The target is bis(5'-nucleosyl)-tetraphosphatase [asymmetrical].

Target sequence: MPEIREKSCGIVLVNRGENDDSEVKFLLLHYPQGHFDFAKGHIEAGETELETAARELQEETGISEIEFYEGFREKISYQFRYEGKMIYKDVYFFIAETHETNVVLSHEHQGSGWFAYEEARKKITFDQSRKVLEKAHEYLVK

Starting nanobody, numbered sequentially along the chain: EVQLVESGGGVVQPGGSLRLSCVASRILVSESLIAWYRQTPGNQRDWLATILSDGRTNYADSVKGRFTVSRDNAKNTVYLQMNSLRPEDTALYYCRDERIEYWGQGTLVTVSS

Predicted structure:
Amino acid sequence: MPEIREKSCGIVLVNRGENDDSEVKFLLLHYPQGHFDFAKGHIEAGETELETAARELQEETGISEIEFYEGFREKISYQFRYEGKMIYKDVYFFIAETHETNVVLSHEHQGSGWFAYEEARKKITFDQSRKVLEKAHEYLVK
Amino acid sequence: EVQLVESGGGVVQPGGSLRLSCVASRILVSESLIAWYRQTPGNQRDWLATILSDGRTNYADSVKGRFTVSRDNAKNTVYLQMNSLRPEDTALYYCRDERIEYWGQGTLVTVSS
Repeated sequence: MPEIREKSCGIVLVNRGENDDSEVKFLLLHYPQGHFDFAKGHIEAGETELETAARELQEETGISEIEFYEGFREKISYQFRYEGKMIYKDVYFFIAETHETNVVLSHEHQGSGWFAYEEARKKITFDQSRKVLEKAHEYLVK
Repeated sequence: EVQLVESGGGVVQPGGSLRLSCVASRILVSESLIAWYRQTPGNQRDWLATILSDGRTNYADSVKGRFTVSRDNAKNTVYLQMNSLRPEDTALYYCRDERIEYWGQGTLVTVSS
């Protein structure tokens, strides 16, 4: 069966605040279509996965000062048939931390926010993205 | 396999109305985010309207007040009611499942002056 594969990369971006009791906050973007999700986008020729994730974050939010955490790489996948071909879309998510909390949105987005885990979990629109958040939280609280 | 099939396009006079349908299979429109877009030759597809799983709707400024998106869960169908049509509404209209980024095939709307 003919296959087409598409690949995107995204970031679960966190901010830890400055005091010991500060909750970890997760960045969610409010897309013009109405959903909340992480920053992500298609990999370009010659890019690594981390380069893609960082570029998409910067393009969508203006944030560039980040530190990637090691050992977190979570995939969400979609597959469907189109014109007799199987199309596989994969999105790989990484975790990064920033101290740069001020977001400058691209003209496409309605807004953004930094949310504690339980609020972020409620706001995320799609189940697969919520599962990525849950995995990221599990990673962070160990 | 997921399918999204648009229908209801056609030729209409300025000021007229059309209702487009987007029939889904292998997904539930009640559990997804379905959006309508349109495309004129040589241009990017423009977002028009969205219906979220909880029934909330959003509209682009260019169509607000003239277009209404709605959903019939029993028929697994999302509609775009288009009123007060103008020649600049002439385009190929698509529905899209935003969760999986899946496009339908499109239905043509022509508003002739």

All structures and effects on binding described here were computed, not measured in a laboratory.

## Candidate 1: N58→I and I100→V

The binder's N58, in CDR2, only grazed the target's P32, Q33, G34 and Q110, while I100, in CDR3, rested on target Y78. Changing them together, N58→I and I100→V, was predicted to weaken binding greatly. No reliable pose emerged, so neither change could be singled out, and the starting design remained the running best.

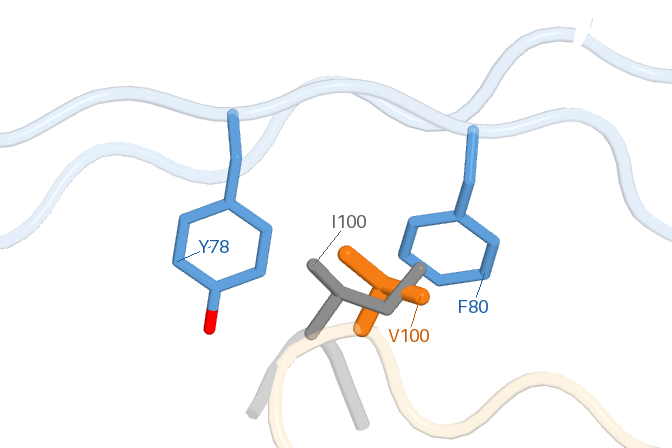
I100→V near target Y78 and F80, with the old side chain gray, the new one orange and target residues blue. Here and below, any dashes link polar atoms that lie close in one sampled model; the description keeps to bonds found in a majority of the models.

## Candidate 2: T50→S

T50, in the binder's CDR2, lay against target Q33 and hydrogen-bonded to its backbone. Scoring T50→S suggested much better binding. Serine kept both interactions, and binder L33 now reached target Q33 too, although binder Y102 left target Y82. Removing the methyl group probably relieved crowding while preserving the useful hydroxyl. S50 was carried forward.

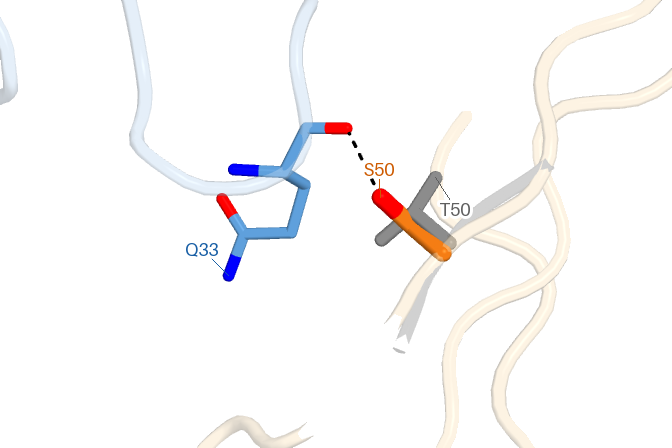
T50→S beside target Q33.

## Candidate 3: R99→E

In the running best, R99 of CDR3 leaned on target F126. With R99→E made, the binder was expected to grip the target far more tightly. Glutamate kept F126 and both packed against and hydrogen-bonded to target Y78. Elsewhere, binder N58 and I100 gained hydrogen bonds to the target's Q33 backbone and K89, respectively. A shorter side chain that accepts hydrogen bonds seemed to suit this site, and E99 was kept.

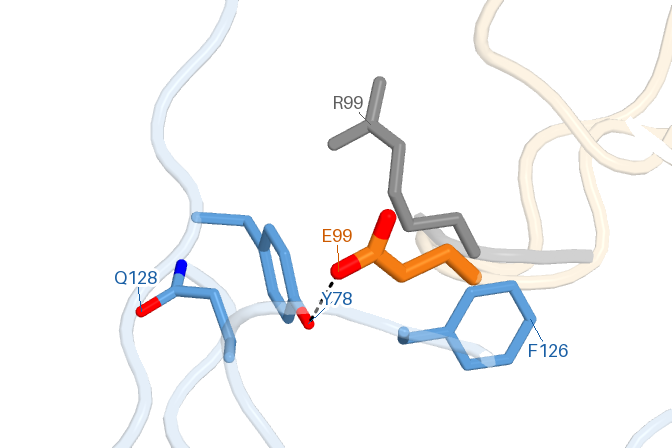
R99→E among target Y78, F126 and Q128.

## Candidate 4: L33→N and N58→A

The binder's L33, in CDR1, sat against target Q33, H35 and F126, and its N58 touched Q33 and bonded to that residue's backbone. For the variant with L33→N and N58→A, computed binding fell far below the running best. It had no dependable pose and was discarded. Losing either a hydrophobic contact or a hydrogen bond could have been responsible.

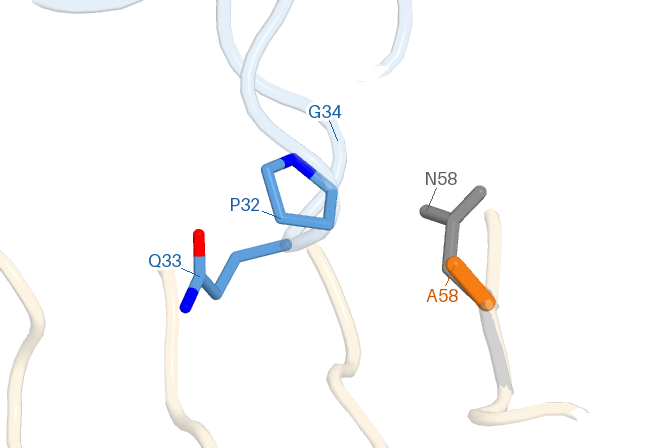
N58→A near target P32, Q33 and G34, with the variant laid onto the earlier design's pose.

## Candidate 5: L52→N

L52, in the binder's CDR2, lay over target G34. In the computational screen, L52→N was predicted to weaken binding sharply. Asparagine found no lasting contact, the pose shifted, and binder N58 lost its hold on target Q33. Glycine leaves the backbone exposed, and a nonpolar side chain probably covered it better than a small amide could. Leucine stayed.

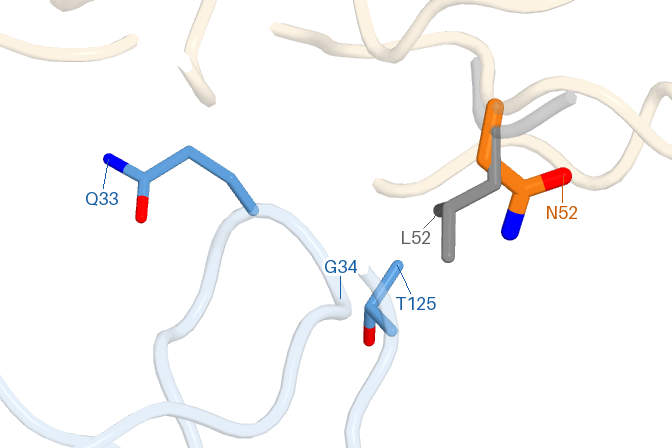
L52→N near target Q33, G34 and T125.

## Candidate 6: L52→R

The same binder leucine over target G34 was next changed to arginine. Scoring L52→R pointed to poorer binding. Arginine hydrogen-bonded to the G34 backbone and binder E101 gained a salt bridge to target K89, but binder N58 lost its bond to target Q33. The new polar contacts apparently did not repay the lost packing, so the change was dropped.

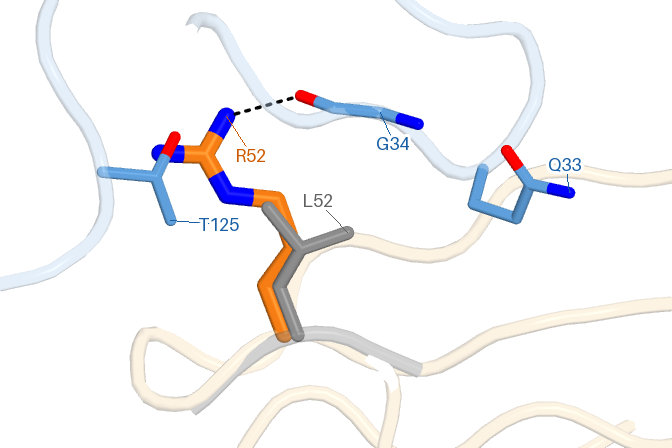
L52→R near target Q33, G34 and T125.

## Candidate 7: I100→Y and Y102→L

In CDR3, the binder's I100 touched target Y78 and F80 and bonded through its backbone to K89, while Y102 lay against target F80 and Y82. Once I100→Y and Y102→L were made, the modelled grip was tighter than that of the running best.

The pose shifted, placing Y100 against target Y78 and Q128 and leaving L102 on F80. Binder R45 picked up target Y82, E98 moved from target Q33 to F126, and E99 bonded to the backbone of target D127. The binder's first two residues lost their packing on target R81 and F80. The gain may have come from this reseating, but neither change could be credited alone. Both were carried forward.

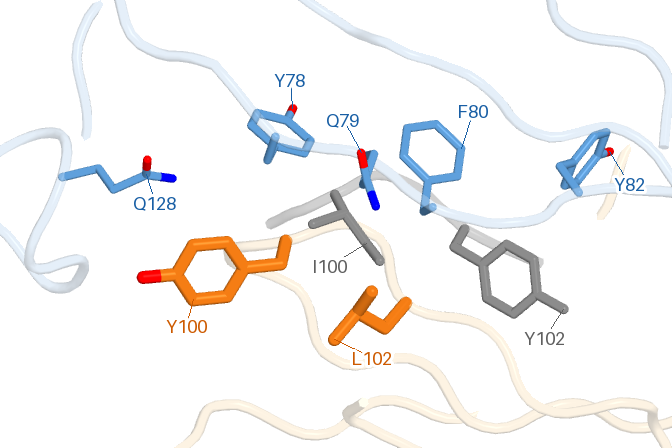
I100→Y and Y102→L with target Y78, Q79, F80, Y82 and Q128.

## Candidate 8: N58→K

By now the binder's N58 touched target Q33 and hydrogen-bonded to both its backbone and Q110. With N58→K, binding was expected to decrease relative to the running best. Lysine merely rested on target G34, and binder E99 traded its bond to target D127 for one to Y78. The short amide probably had a geometry that the long, charged chain could not reproduce. N58 was retained.

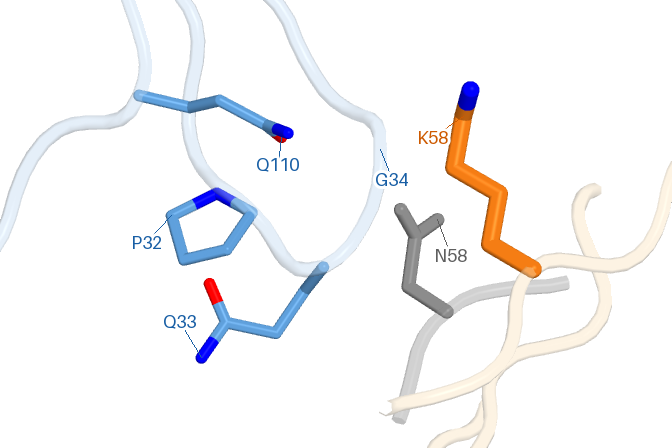
N58→K near target P32, Q33, G34 and Q110.

## Candidate 9: E101→K

The binder's E101, in CDR3, lay across target Y78 and F80, with a hydrogen bond to Y78 and a salt bridge to K89. E101→K was predicted to leave binding essentially unchanged. Lysine still packed on both rings, though its charge sat close to the like charge of K89 and binder Y100 slipped off Y78. Packing by the side chain's carbon stem may have mattered more than charge. The running best kept E101.

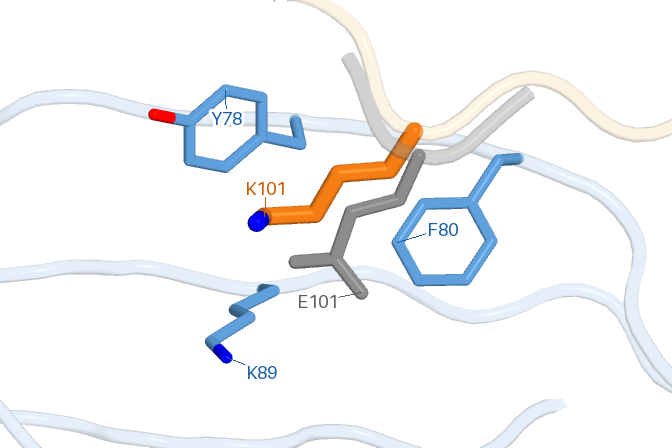
E101→K beside target Y78, F80 and K89.

## Candidate 10: L102→V

The binder's L102 touched only target F80. Scoring L102→V suggested about the same binding. The shorter valine had no consistent contact with the target, implying that leucine's contact contributed little. With nothing gained, L102 stayed.

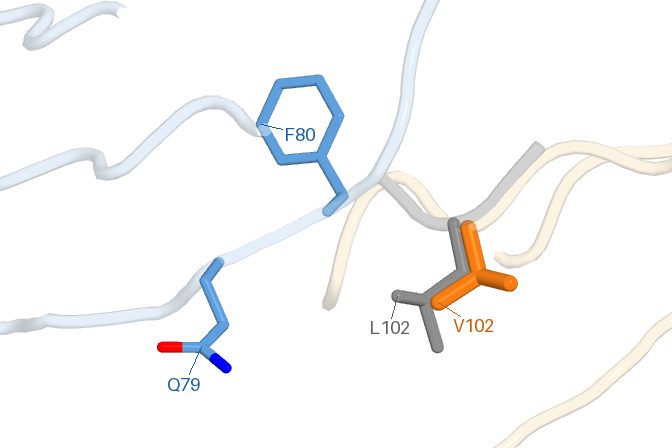
L102→V near target Q79 and F80.

## Candidate 11: L33→Y

In the running best, binder L33 nestled against target H35 and F126. With L33→Y in place, the binder was predicted to grip far more loosely. Tyrosine kept those partners, reached target Q33 and T125, and hydrogen-bonded to H35 and the Q33 backbone. However, binder Y37 lost its bond to target Q33, S50 its packing there, and L52 its contact with G34. The ring probably made its contacts by crowding out its neighbours, and it was not kept.

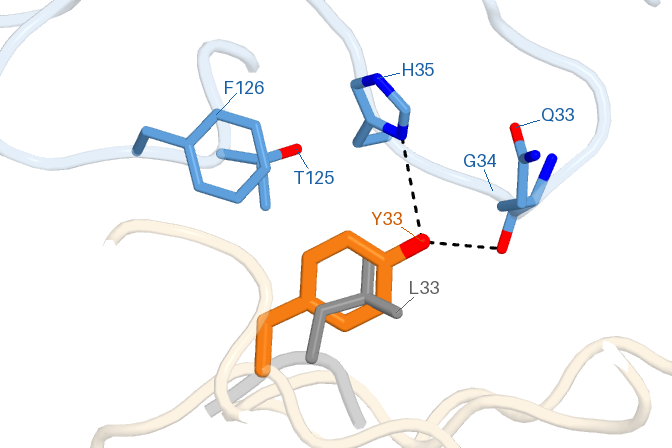
L33→Y among target Q33, G34, H35, T125 and F126.

## Candidate 12: E99→I

The binder's E99 lay on target F126 and hydrogen-bonded to the backbone of D127 and Q128. For the E99→I variant, binding was expected to drop steeply. Isoleucine packed on target Y78 and F126 but lost both bonds, and the pose shifted. D127 and Q128 begin a helix, where free backbone amides typically welcome a carboxylate. That would explain why glutamate fared better than both isoleucine and arginine. E99 remained.

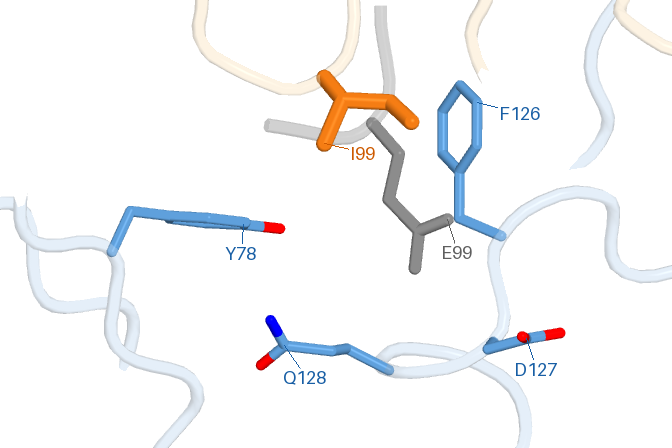
E99→I with target Y78, F126, D127 and Q128.

## Candidate 13: S50→D

The binder's S50 still touched target Q33 and bonded to its backbone. The screen predicted that S50→D would weaken binding severely. The nanobody adopted a different pose, in which aspartate had no stable contact. A site snug enough to prefer serine over threonine probably could not bury a carboxylate, which also cannot donate a hydrogen bond as a hydroxyl does. Serine was retained.

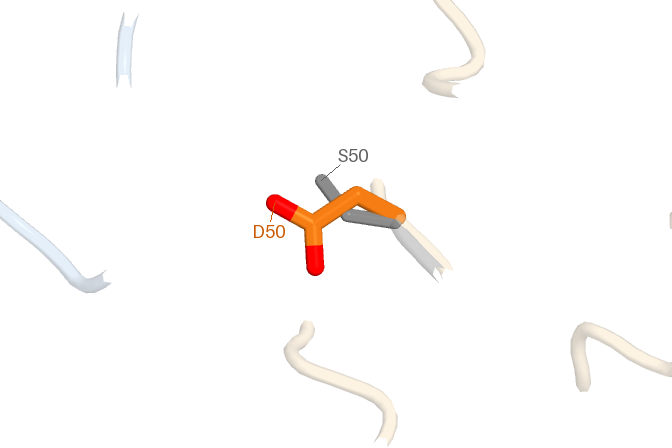
S50→D with the old binder laid onto the new pose, and no target residue near enough to be drawn.

## Candidate 14: L52→I

Binder L52, covering target G34, was changed to its branched isomer. Scoring L52→I indicated roughly unchanged binding. Isoleucine covered G34 as well, although the salt bridge from binder E1 to target R81 and the bond from binder Y37 to target Q33 disappeared. Similar size and hydrophobicity seemed sufficient here. The running best kept leucine.

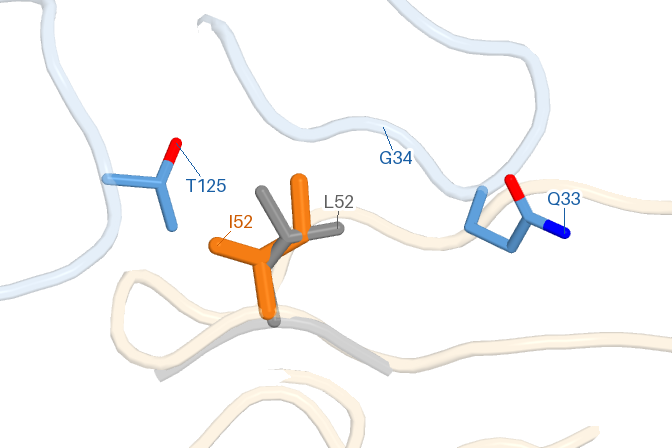
L52→I near target Q33, G34 and T125.

## Candidate 15: L52→F and Y100→I

The binder's L52 rested on target G34, and its Y100 on target Y78 and Q128. After L52→F and Y100→I, the computed grip was much looser than that of the running best. Phenylalanine spread over target G34, H35 and T125, while isoleucine touched Y78 and F80. Binder S50 lost its packing on target Q33, and R45 left target Y82. Crowding at 52, the missing ring at 100, or both might have been the cause. Neither change was adopted.

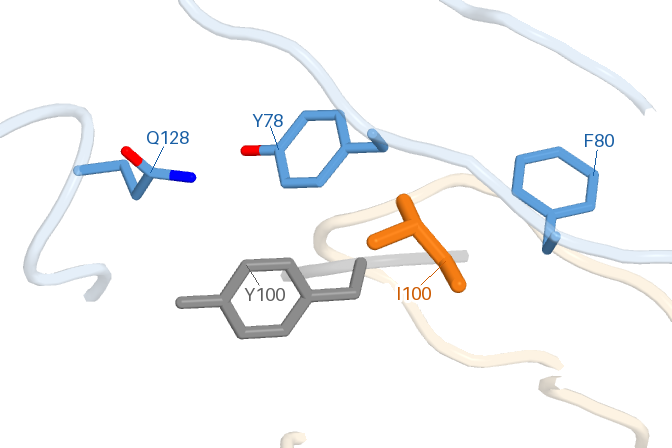
Y100→I near target Y78, F80 and Q128.

## What the predictions favor

The best design overall was candidate 7, carrying T50→S, R99→E, I100→Y and Y102→L. It had a confidently modelled interface and was predicted to bind far better than the starting nanobody.

Its sequence: EVQLVESGGGVVQPGGSLRLSCVASRILVSESLIAWYRQTPGNQRDWLASILSDGRTNYADSVKGRFTVSRDNAKNTVYLQMNSLRPEDTALYYCRDEEYELWGQGTLVTVSS

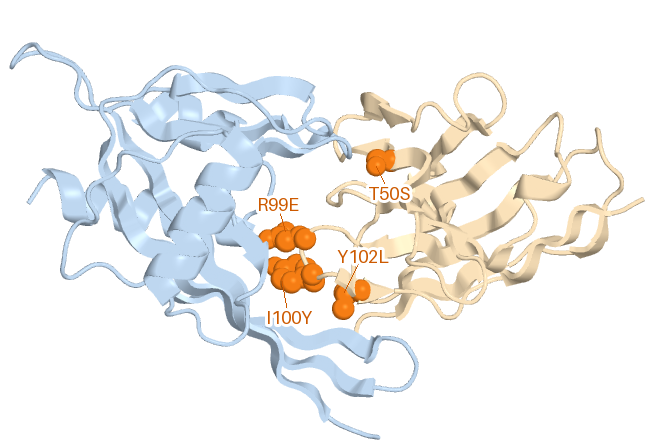
The whole final complex, with the target pale blue, the binder pale orange and the side chains that differ from the start as orange spheres.

Around the target's P32 to H35, the predictions favored a close, uncrowded fit. That meant a small hydroxyl at binder position 50, an amide at 58 reaching target Q33 and Q110, leucine or isoleucine at 52 over G34, and leucine at 33 against H35 and F126. The framework's Y37 and W47 completed this patch.

In CDR3, they favored glutamate at 99, facing the backbone of target D127 and Q128. Tyrosine at 100, against target Y78 and Q128, was supported only in combination with leucine at 102. Positions 101 and 102, by target F80, were more forgiving, accepting lysine and valine respectively.

The changes to avoid were a charge at binder position 50, asparagine or arginine at 52, lysine at 58, tyrosine at 33, and loss of the carboxylate at 99. Extra contacts from one side chain did not improve predicted binding when they cost its neighbours their hold on target Q33 and G34.